Side-chain substitutions in a minibinder against a polymerase beta nucleotidyltransferase domain

The target is a polymerase beta nucleotidyltransferase domain-containing protein from the Patescibacteria group, represented by this sequence: MKTNPLSKYQDKISELAQKHHISYLALFGSHARGEAKQDSDIDLLVDFKRTPDLIELYDAEQDYARLLKKDLDFVTVGGLNKYIKPYILPDLITLYGTRPTSIS

The starting binder has 94 residues: RRYRRYYKYLRRVKPASPEELERLLEEAERRFEEELEKLKGKGPKFREKAEKLADFFIRPFFNEYELEIAAEQVDSFVDRLKEALRRIIDRLAN

Co-folded model of the target and the binder:
């Protein structure tokens, strides 16, 4: 089990997940691999209880960017393609919810 | 700099043809217009919000497609895409 580098934000992460009807949120990329530099973007994989429209997705990303005070890279589970999955899926650290079976 | 966040999810060993790029552009236009039509009312902030959504839209679009374009094509394609999305915003804002 990889260490959660965002554990100090856990209460607020969960609060925003409930606010935006998020079913799964996970960290990937350099922060998940322990390779992040001071200015590294935070990469988040997200799934929602219902498919959001573009505005809803944008609002959720803005809330998390404000919380984490860093540039954010918000990727939806539905937006993963076969070329990027092998580089994202091995790194996942769950922040909220249950990993969808579609990316097991 | 903005193009780096789009580029880091793309892998390509050969340039996409002009026809492939045009097809991708048309699909992006179609999808973005569908998303903007879901906006309720066009109130006084429609244009401001639409422009932010256009910039935001580019990343999920690249992630959704099995996009195979060469690194040297990314900046030009993103510029073309932004212009196309701006034209959609202009049309829907009127």
């Amino acid at each position: 089990m990889k260490t959660n580098p965002l554990s100090k934000y856990q209460d607020k992460i969960s609060e925003l997940a409930q606010k935006h009807h998020i079913s799964y949120l996970a960290l990937f990329g350099s922060h998940a691999r322990g390779e992040a530099k001071q200015d590294s973007d935070i990469d988040l994989l997200v799934d929602f209880k219902r498919t959001p429209d573009l505005i809803e997705l944008y609002d959720a990303e803005q809330d998390y960017a404000r919380l984490l005070k860093k540039d954010l890279d918000f990727v939806t589970v539905g937006g993963l393609n076969k070329y990027i999955k092998p580089y994202i899926l091995p790194d996942l650290i769950t922040l909220y919810g249950t990993r969808p079976t579609s990316i097991s | 700099r903005r193009y780096r966040r789009y580029y880091k999810y793309l892998r390509r060993v050969k340039p996409a043809s002009p026809e492939e790029l045009e097809r991708l552009l048309e699909e992006a236009e179609r999808r973005f217009e569908e998303e903007l039509e879901k906006l309720k009312g066009k109130g006084p902030k429609f244009r401001e919000k639409a422009e932010k959504l256009a910039d935001f839209f580019i990343r999920p679009f690249f992630n959704e497609y099995e996009l195979e374009i060469a690194a040297e094509q990314v900046d030009s394609f993103v510029d073309r895409l932004k212009e196309a999305l701006r034209r959609i915003i202009d049309r829907l804002a009127n």

The site spans a helical patch of the target (L54, I55, L57, Y58, E61), strand residues (D43, L72 to V75) and the stretch from G79 to Y87. Initially, binder helices 2 and 3 cover the helical patch, helix 1 reaches target D43 and I84, and the loop after helix 3 meets target N81 and Y83. All structures and effects on binding described here come from computation, not experiment. Each design mutates the current lead, the best binder so far. Residues belong to the binder unless identified as the target's.

1. In E35M+E64D+E66K, the original E35 in helix 2 packs against target L54 and hydrogen-bonds to its backbone, E64 grazes target G79, and E66 rests on target N81 and Y83. With these mutations made, the starting design is predicted to remain the better binder. M35 keeps the packing without the hydrogen bond, K66 has no stable contact, and L53 and N63 also lose contacts, suggesting that both ends of the interface loosen.

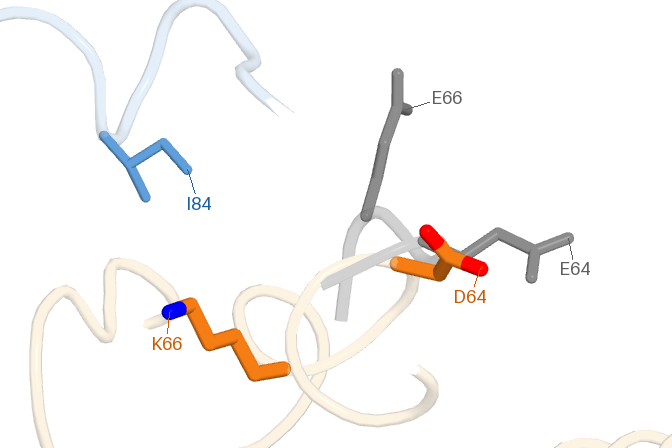
E66K and E64D near target I84, with the old binder laid onto the new pose, old side chains in gray, new ones in orange and the target residue in blue. Dashes in these pictures mark polar contacts in a single prediction; the text follows the consensus of the predictions, so the two can differ.

2. Y9S+E35I+L53V changes E35 together with Y9, which lies against target I84, and L53, which contacts target L54, I55 and Y58. As a result, much predicted affinity is lost. The binder cannot be placed with confidence, perhaps because two nonpolar contacts shrink while a hydrogen-bonding group disappears.

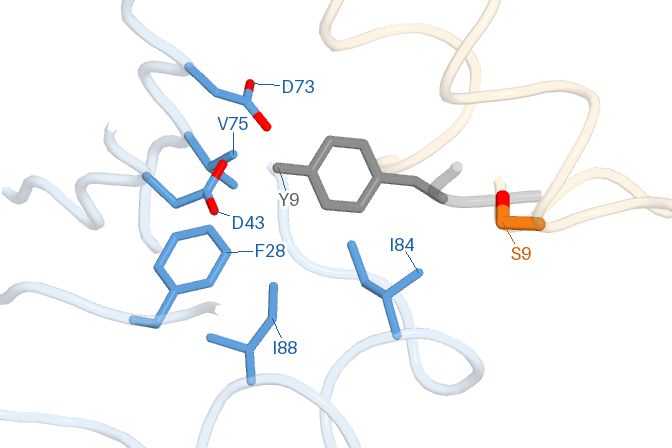
Y9S, with the variant laid onto the earlier pose, near target F28, D73, V75 and I84.

3. L39W+F57P+Y65K replaces a loop leucine touching target I55, a helix 3 phenylalanine touching target L54, and a tyrosine with no regular partner. The modelled interface is far less stable afterwards. No reliable pose emerges. Proline may disrupt helix 3, although its effect is not separable from the others.

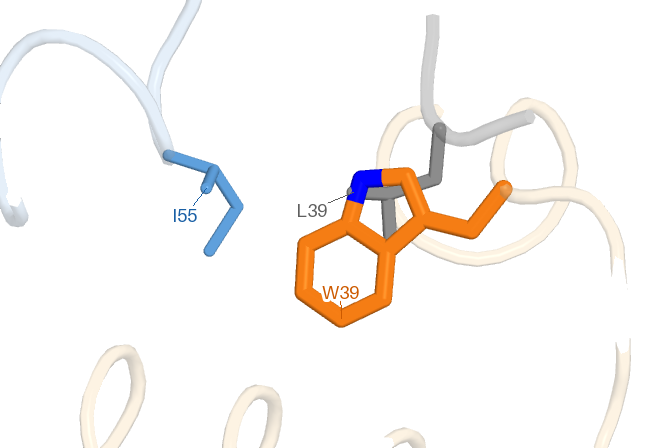
L39W beside target I55.

4. F56M+E64D+E66Q revisits E64 and E66 and alters F56, which sits among target L54, L57, Y58 and E61. Carrying these mutations, the binder is severely impaired in predicted binding. Its position becomes uncertain, possibly because flexible methionine cannot replace a broad aromatic face on the helical patch.

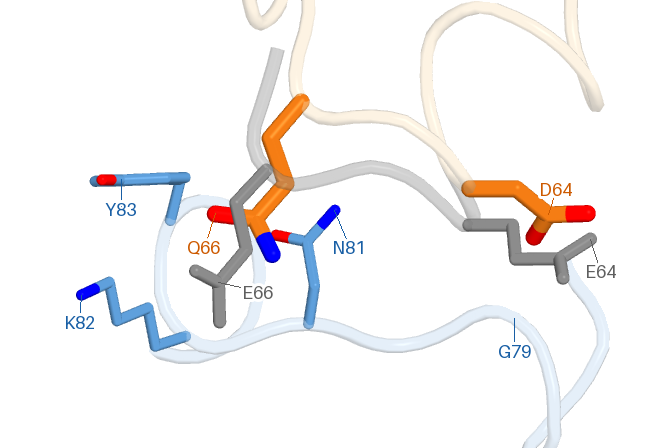
E66Q and E64D near target G79, N81, K82 and Y83.

5. In L36M+N63Q+E64S, L36 starts without a stable contact, N63 touches target I84 and makes a backbone hydrogen bond to target N81, and E64 skims target G79. The current lead is outperformed in the prediction, and the mutations are kept. Q63 hydrogen-bonds to target D73 and the backbone of target F74 and packs against target V75. Since M36 and S64 make only glancing contacts, glutamine's longer reach to the strand is the likeliest explanation.

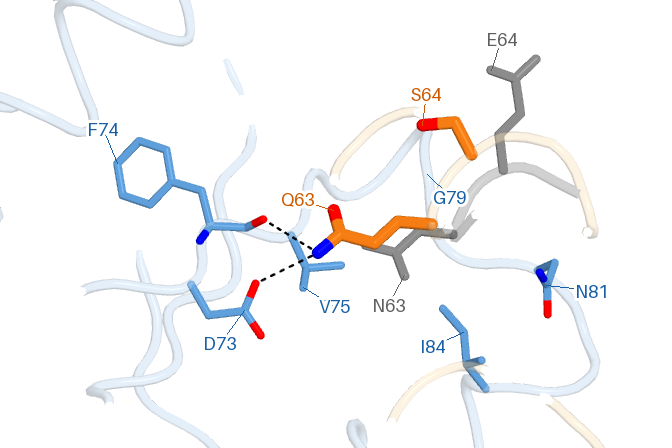
N63Q and E64S with target D73, F74, V75, G79 and N81.

6. F56R+R59K+E68M alters F56 on the helical patch, R59, which forms salt bridges with target E61 and D73, and E68, by now without a steady partner. Computed affinity falls sharply as a result. No dependable pose is found, and a charge placed against target L54 and L57 is a plausible cause.

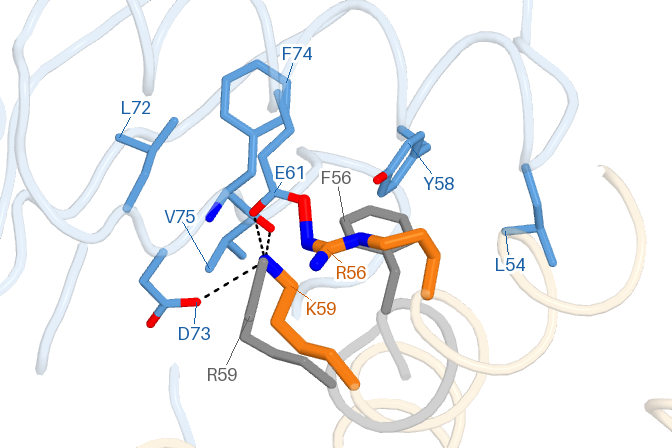
R59K and F56R near target L54, Y58, E61 and D73.

7. Before Y9H+K49R+L53M+E66K, Y9 hydrogen-bonds to target D73 and also touches target V75 and I84. K49 meets target Y58 and pairs with target D59, L53 lies on the helical patch, and E66 touches target N81. The interface after mutation is predicted to be less stable. M53 and K66 preserve their contacts, but H9 retains only target I84 and R49 disengages, so these two probably account for the decline.

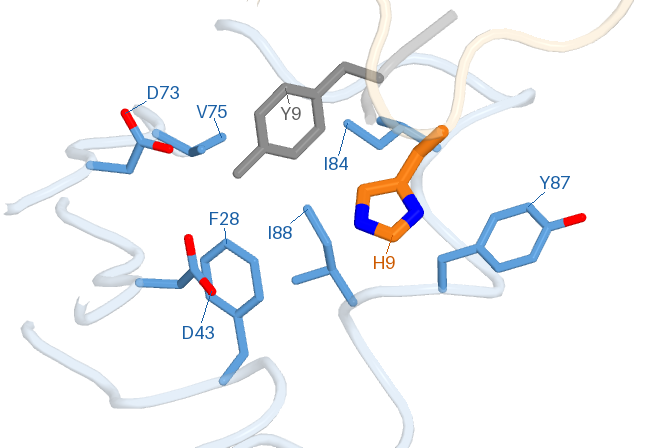
Y9H among target F28, D73, V75, I84 and Y87.

8. R5K+P60L+E66L+D79E changes P60, which touches target L57, E66, which touches target N81, and two residues without stable contacts. With these mutations the binder improves in predicted binding and becomes the current lead. K5 forms salt bridges with target D41, D43 and D73 as K8 gives up its own, and R2 gains a hydrogen bond to the backbone of target L72. L60 still meets target L57, while L66 has no steady partner. Lysine's fit to the acidic cluster may help, as may removing proline from helix 3.

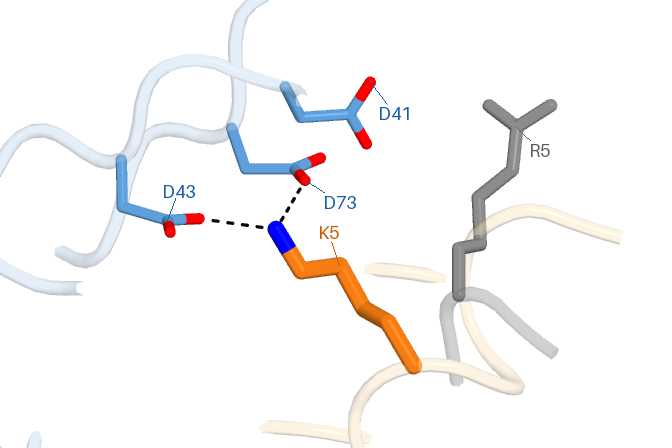
R5K with target D41, D43 and D73.

9. Y6F+E35Y+M36R replaces Y6, which brushes target D73 to V75, E35, bonded to the backbone of target L54, and M36, which grazes that leucine. With these changes made, the current lead is expected to be much the better binder. Y35 packs without the hydrogen bond, F6 and R36 make no lasting contact, and K5 loses target D41. The missing carboxylate at position 35 is again a suspect.

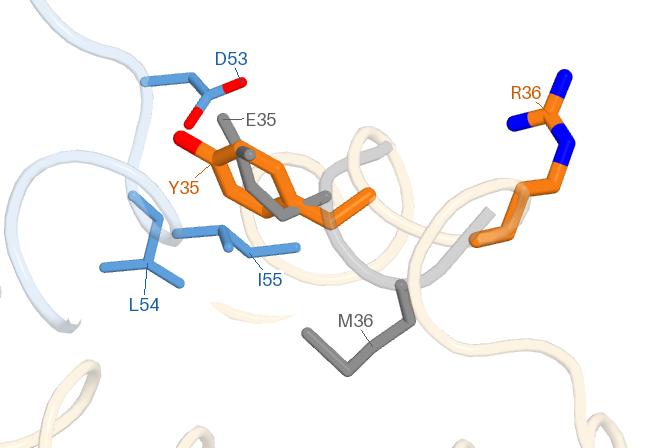
E35Y and M36R near target D53, L54 and I55.

10. In K14E+E37K+L67D, only the loop residue L67 starts in contact, against target N81 and I84. Predicted affinity is gained, and all three mutations are carried forward. D67 hydrogen-bonds to target N81 and rests on target Y83, while Y6 gains target I84 and R11 bonds to target Y87. A polar side chain seems to suit this loop, though the two charge reversals may contribute.

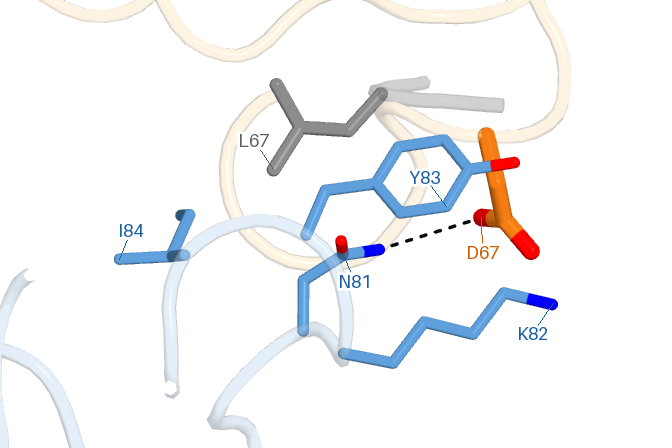
L67D beside target N81, K82, Y83 and I84.

11. Y6L+Y9R removes two helix 1 tyrosines: Y6 now hydrogen-bonds to target D73 and touches target I84, and Y9 lies on target I84 and Y87. The resulting interface is modelled as less stable. L6 only grazes target I84, R9 keeps only target Y87, and Q63 loses its bond to target D73. The rings probably supply packing and support the bonding around that aspartate.

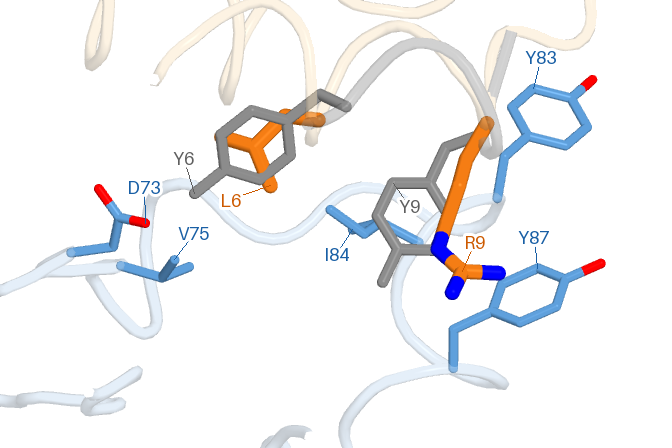
Y9R and Y6L near target D73, V75, I84 and Y87.

12. L10A+V78A shortens a loop residue and a helix 4 residue, neither in steady contact with the target. Carrying both alanines, the binder is improved in computed binding and becomes the current lead. Neither alanine engages the target, but Y6 gains target F28 and V75 while Y9 leaves target I84. Helix 1 may settle differently, although direct contacts do not explain the gain.

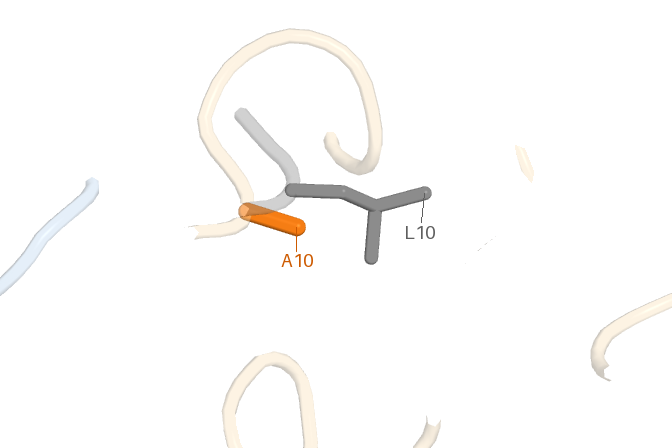
L10A, with no target residue close enough to be drawn.

13. Before K38G+Q63V+D67N, K38 leans on target D53, Q63 hydrogen-bonds to target D73 and F74, and D67 bonds to target N81. With these substitutions, the current lead remains the better predicted binder. G38 loses contact, and V63 and N67 merely pack against target V75 and Y83, respectively. The lost hydrogen bonds are the likely cost.

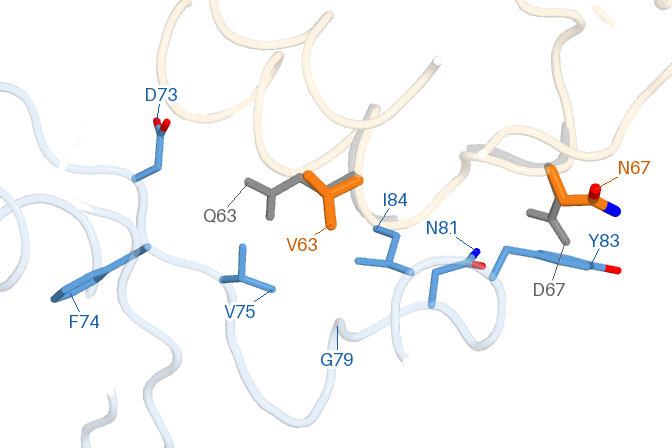
Q63V and D67N with target D73, F74, V75, N81 and Y83.

14. F57M+Q63S+L66E changes F57 on target L54, Q63 at the strand, and L66, now against target N81 and I84. The result is a large loss of predicted affinity. M57 keeps its contact, but S63 has none, E66 scarcely reaches target N81, and F32 leaves target L54. Serine appears too short for the strand, and thinner packing may add to the loss.

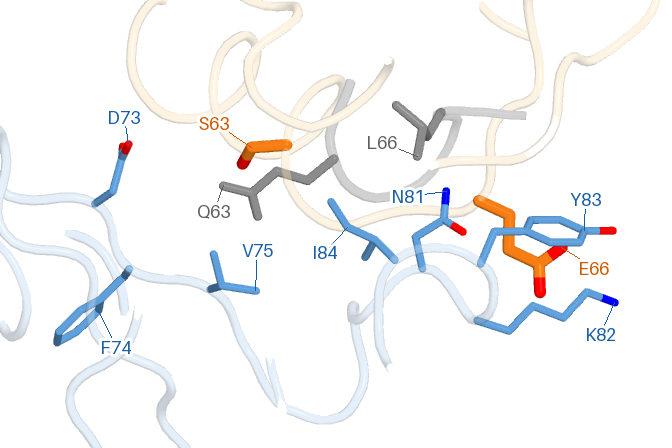
Q63S and L66E near target D73, F74, N81 and I84.

15. K38M+Q63W+S64N alters K38 on target D53, the strand-bonding Q63, and S64, which skims target G79 and N81. The interface afterwards is computed to be less stable. W63 bonds to target D73 and covers target F28, V75 and I84, the three residues that Y6 loses, while M38 disengages. Tryptophan seems to displace Y6 while giving up the bond to the backbone of target F74.

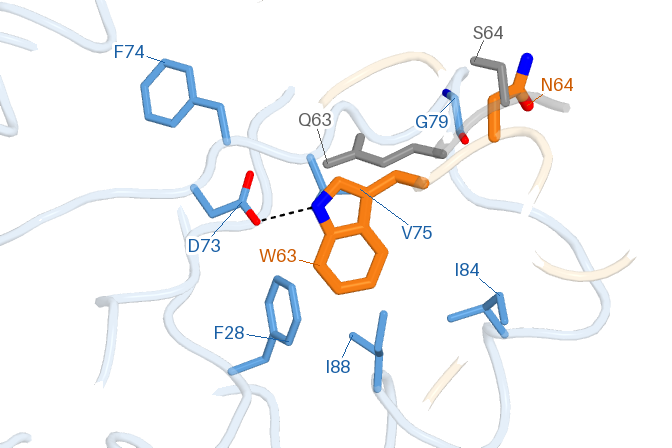
Q63W and S64N among target F28, D73, V75, G79 and I84.

16. R11F+E35F replaces R11, which lies against target Y83, and E35, which bonds to target L54 despite the nearby negative charge of target D53. Carrying the pair, the binder is greatly impaired in predicted binding. F35 packs against target D53 and L54, F11 finds no partner, and K5 loses target D43 and D73. Relief of charge repulsion apparently fails to offset the lost bonds.

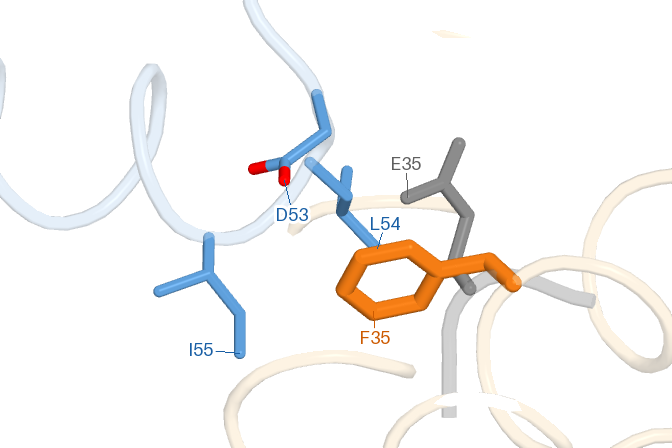
E35F beside target D53, L54 and I55.

17. Before Y9W+K52Y+R59K+S64H, Y9 touches target Y87, K52 touches target Y58, R59 bridges target E61 and D73, and S64 grazes target G79 and N81. The mutated interface is predicted to be far less stable. K59 keeps both salt bridges, Y52 keeps its packing, W9 adds target I84, and H64 makes a backbone bond to target N81. Y6 loses target F28 and V75, perhaps through crowding, but the contacts do not explain so large a decline.

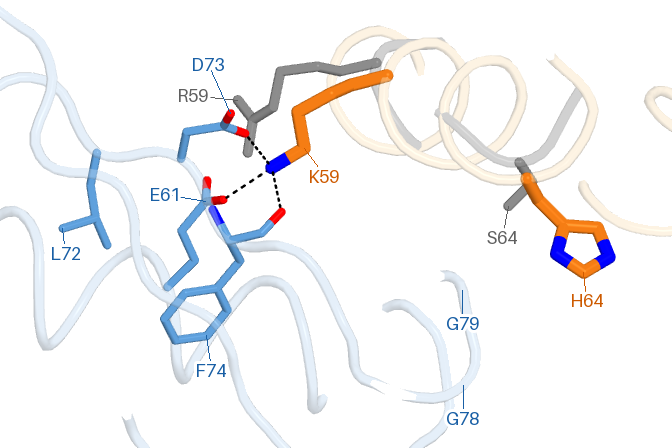
R59K and S64H near target E61, D73, F74 and G79.

The best binder overall is design 12, which carries R5K+L10A+K14E+L36M+E37K+P60L+N63Q+E64S+E66L+L67D+V78A+D79E and is predicted to bind far better than the start. Its sequence is: RRYRKYYKYARRVEPASPEELERLLEEAERRFEEEMKKLKGKGPKFREKAEKLADFFIRLFFQSYLDEIAAEQVDSFAERLKEALRRIIDRLAN

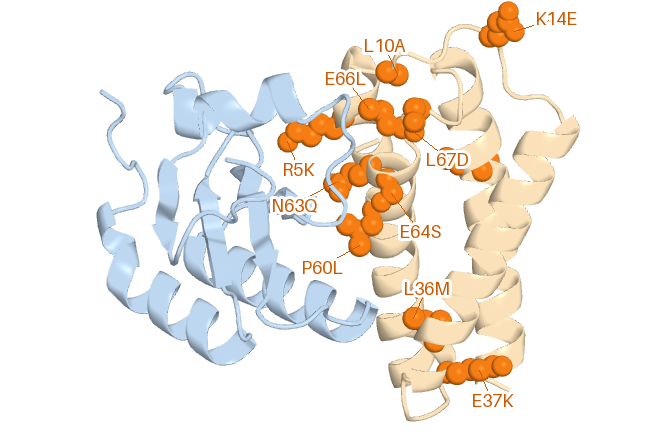
The final complex, with the target in pale blue, the binder in pale orange and side chains that differ from the start as orange spheres.

Because every design combines mutations, preferences at single positions are inferences. The predictions favor nonpolar cover of target L54, I55, L57 and Y58, supplied by F32, L39, L53, F56, F57 and L60. Beside this patch they favor glutamate at position 35, bonded to the backbone of target L54, as every design that replaces it fares worse. The target's acidic D41, D43, E61 and D73 are met by the basic R2, K5 and R59.

At the target strand, the predictions favor tyrosine at position 6, which both packs and hydrogen-bonds, and glutamine at position 63, which reaches the backbone without displacing that tyrosine. Near target N81, Y83 and I84, they favor leucine at position 66 and aspartate at position 67. They argue against proline in helix 3, loss of the aromatic rings at positions 56 and 57, replacement of Y9, and short or very bulky residues at position 63. Added packing is not favored where it costs an existing hydrogen bond.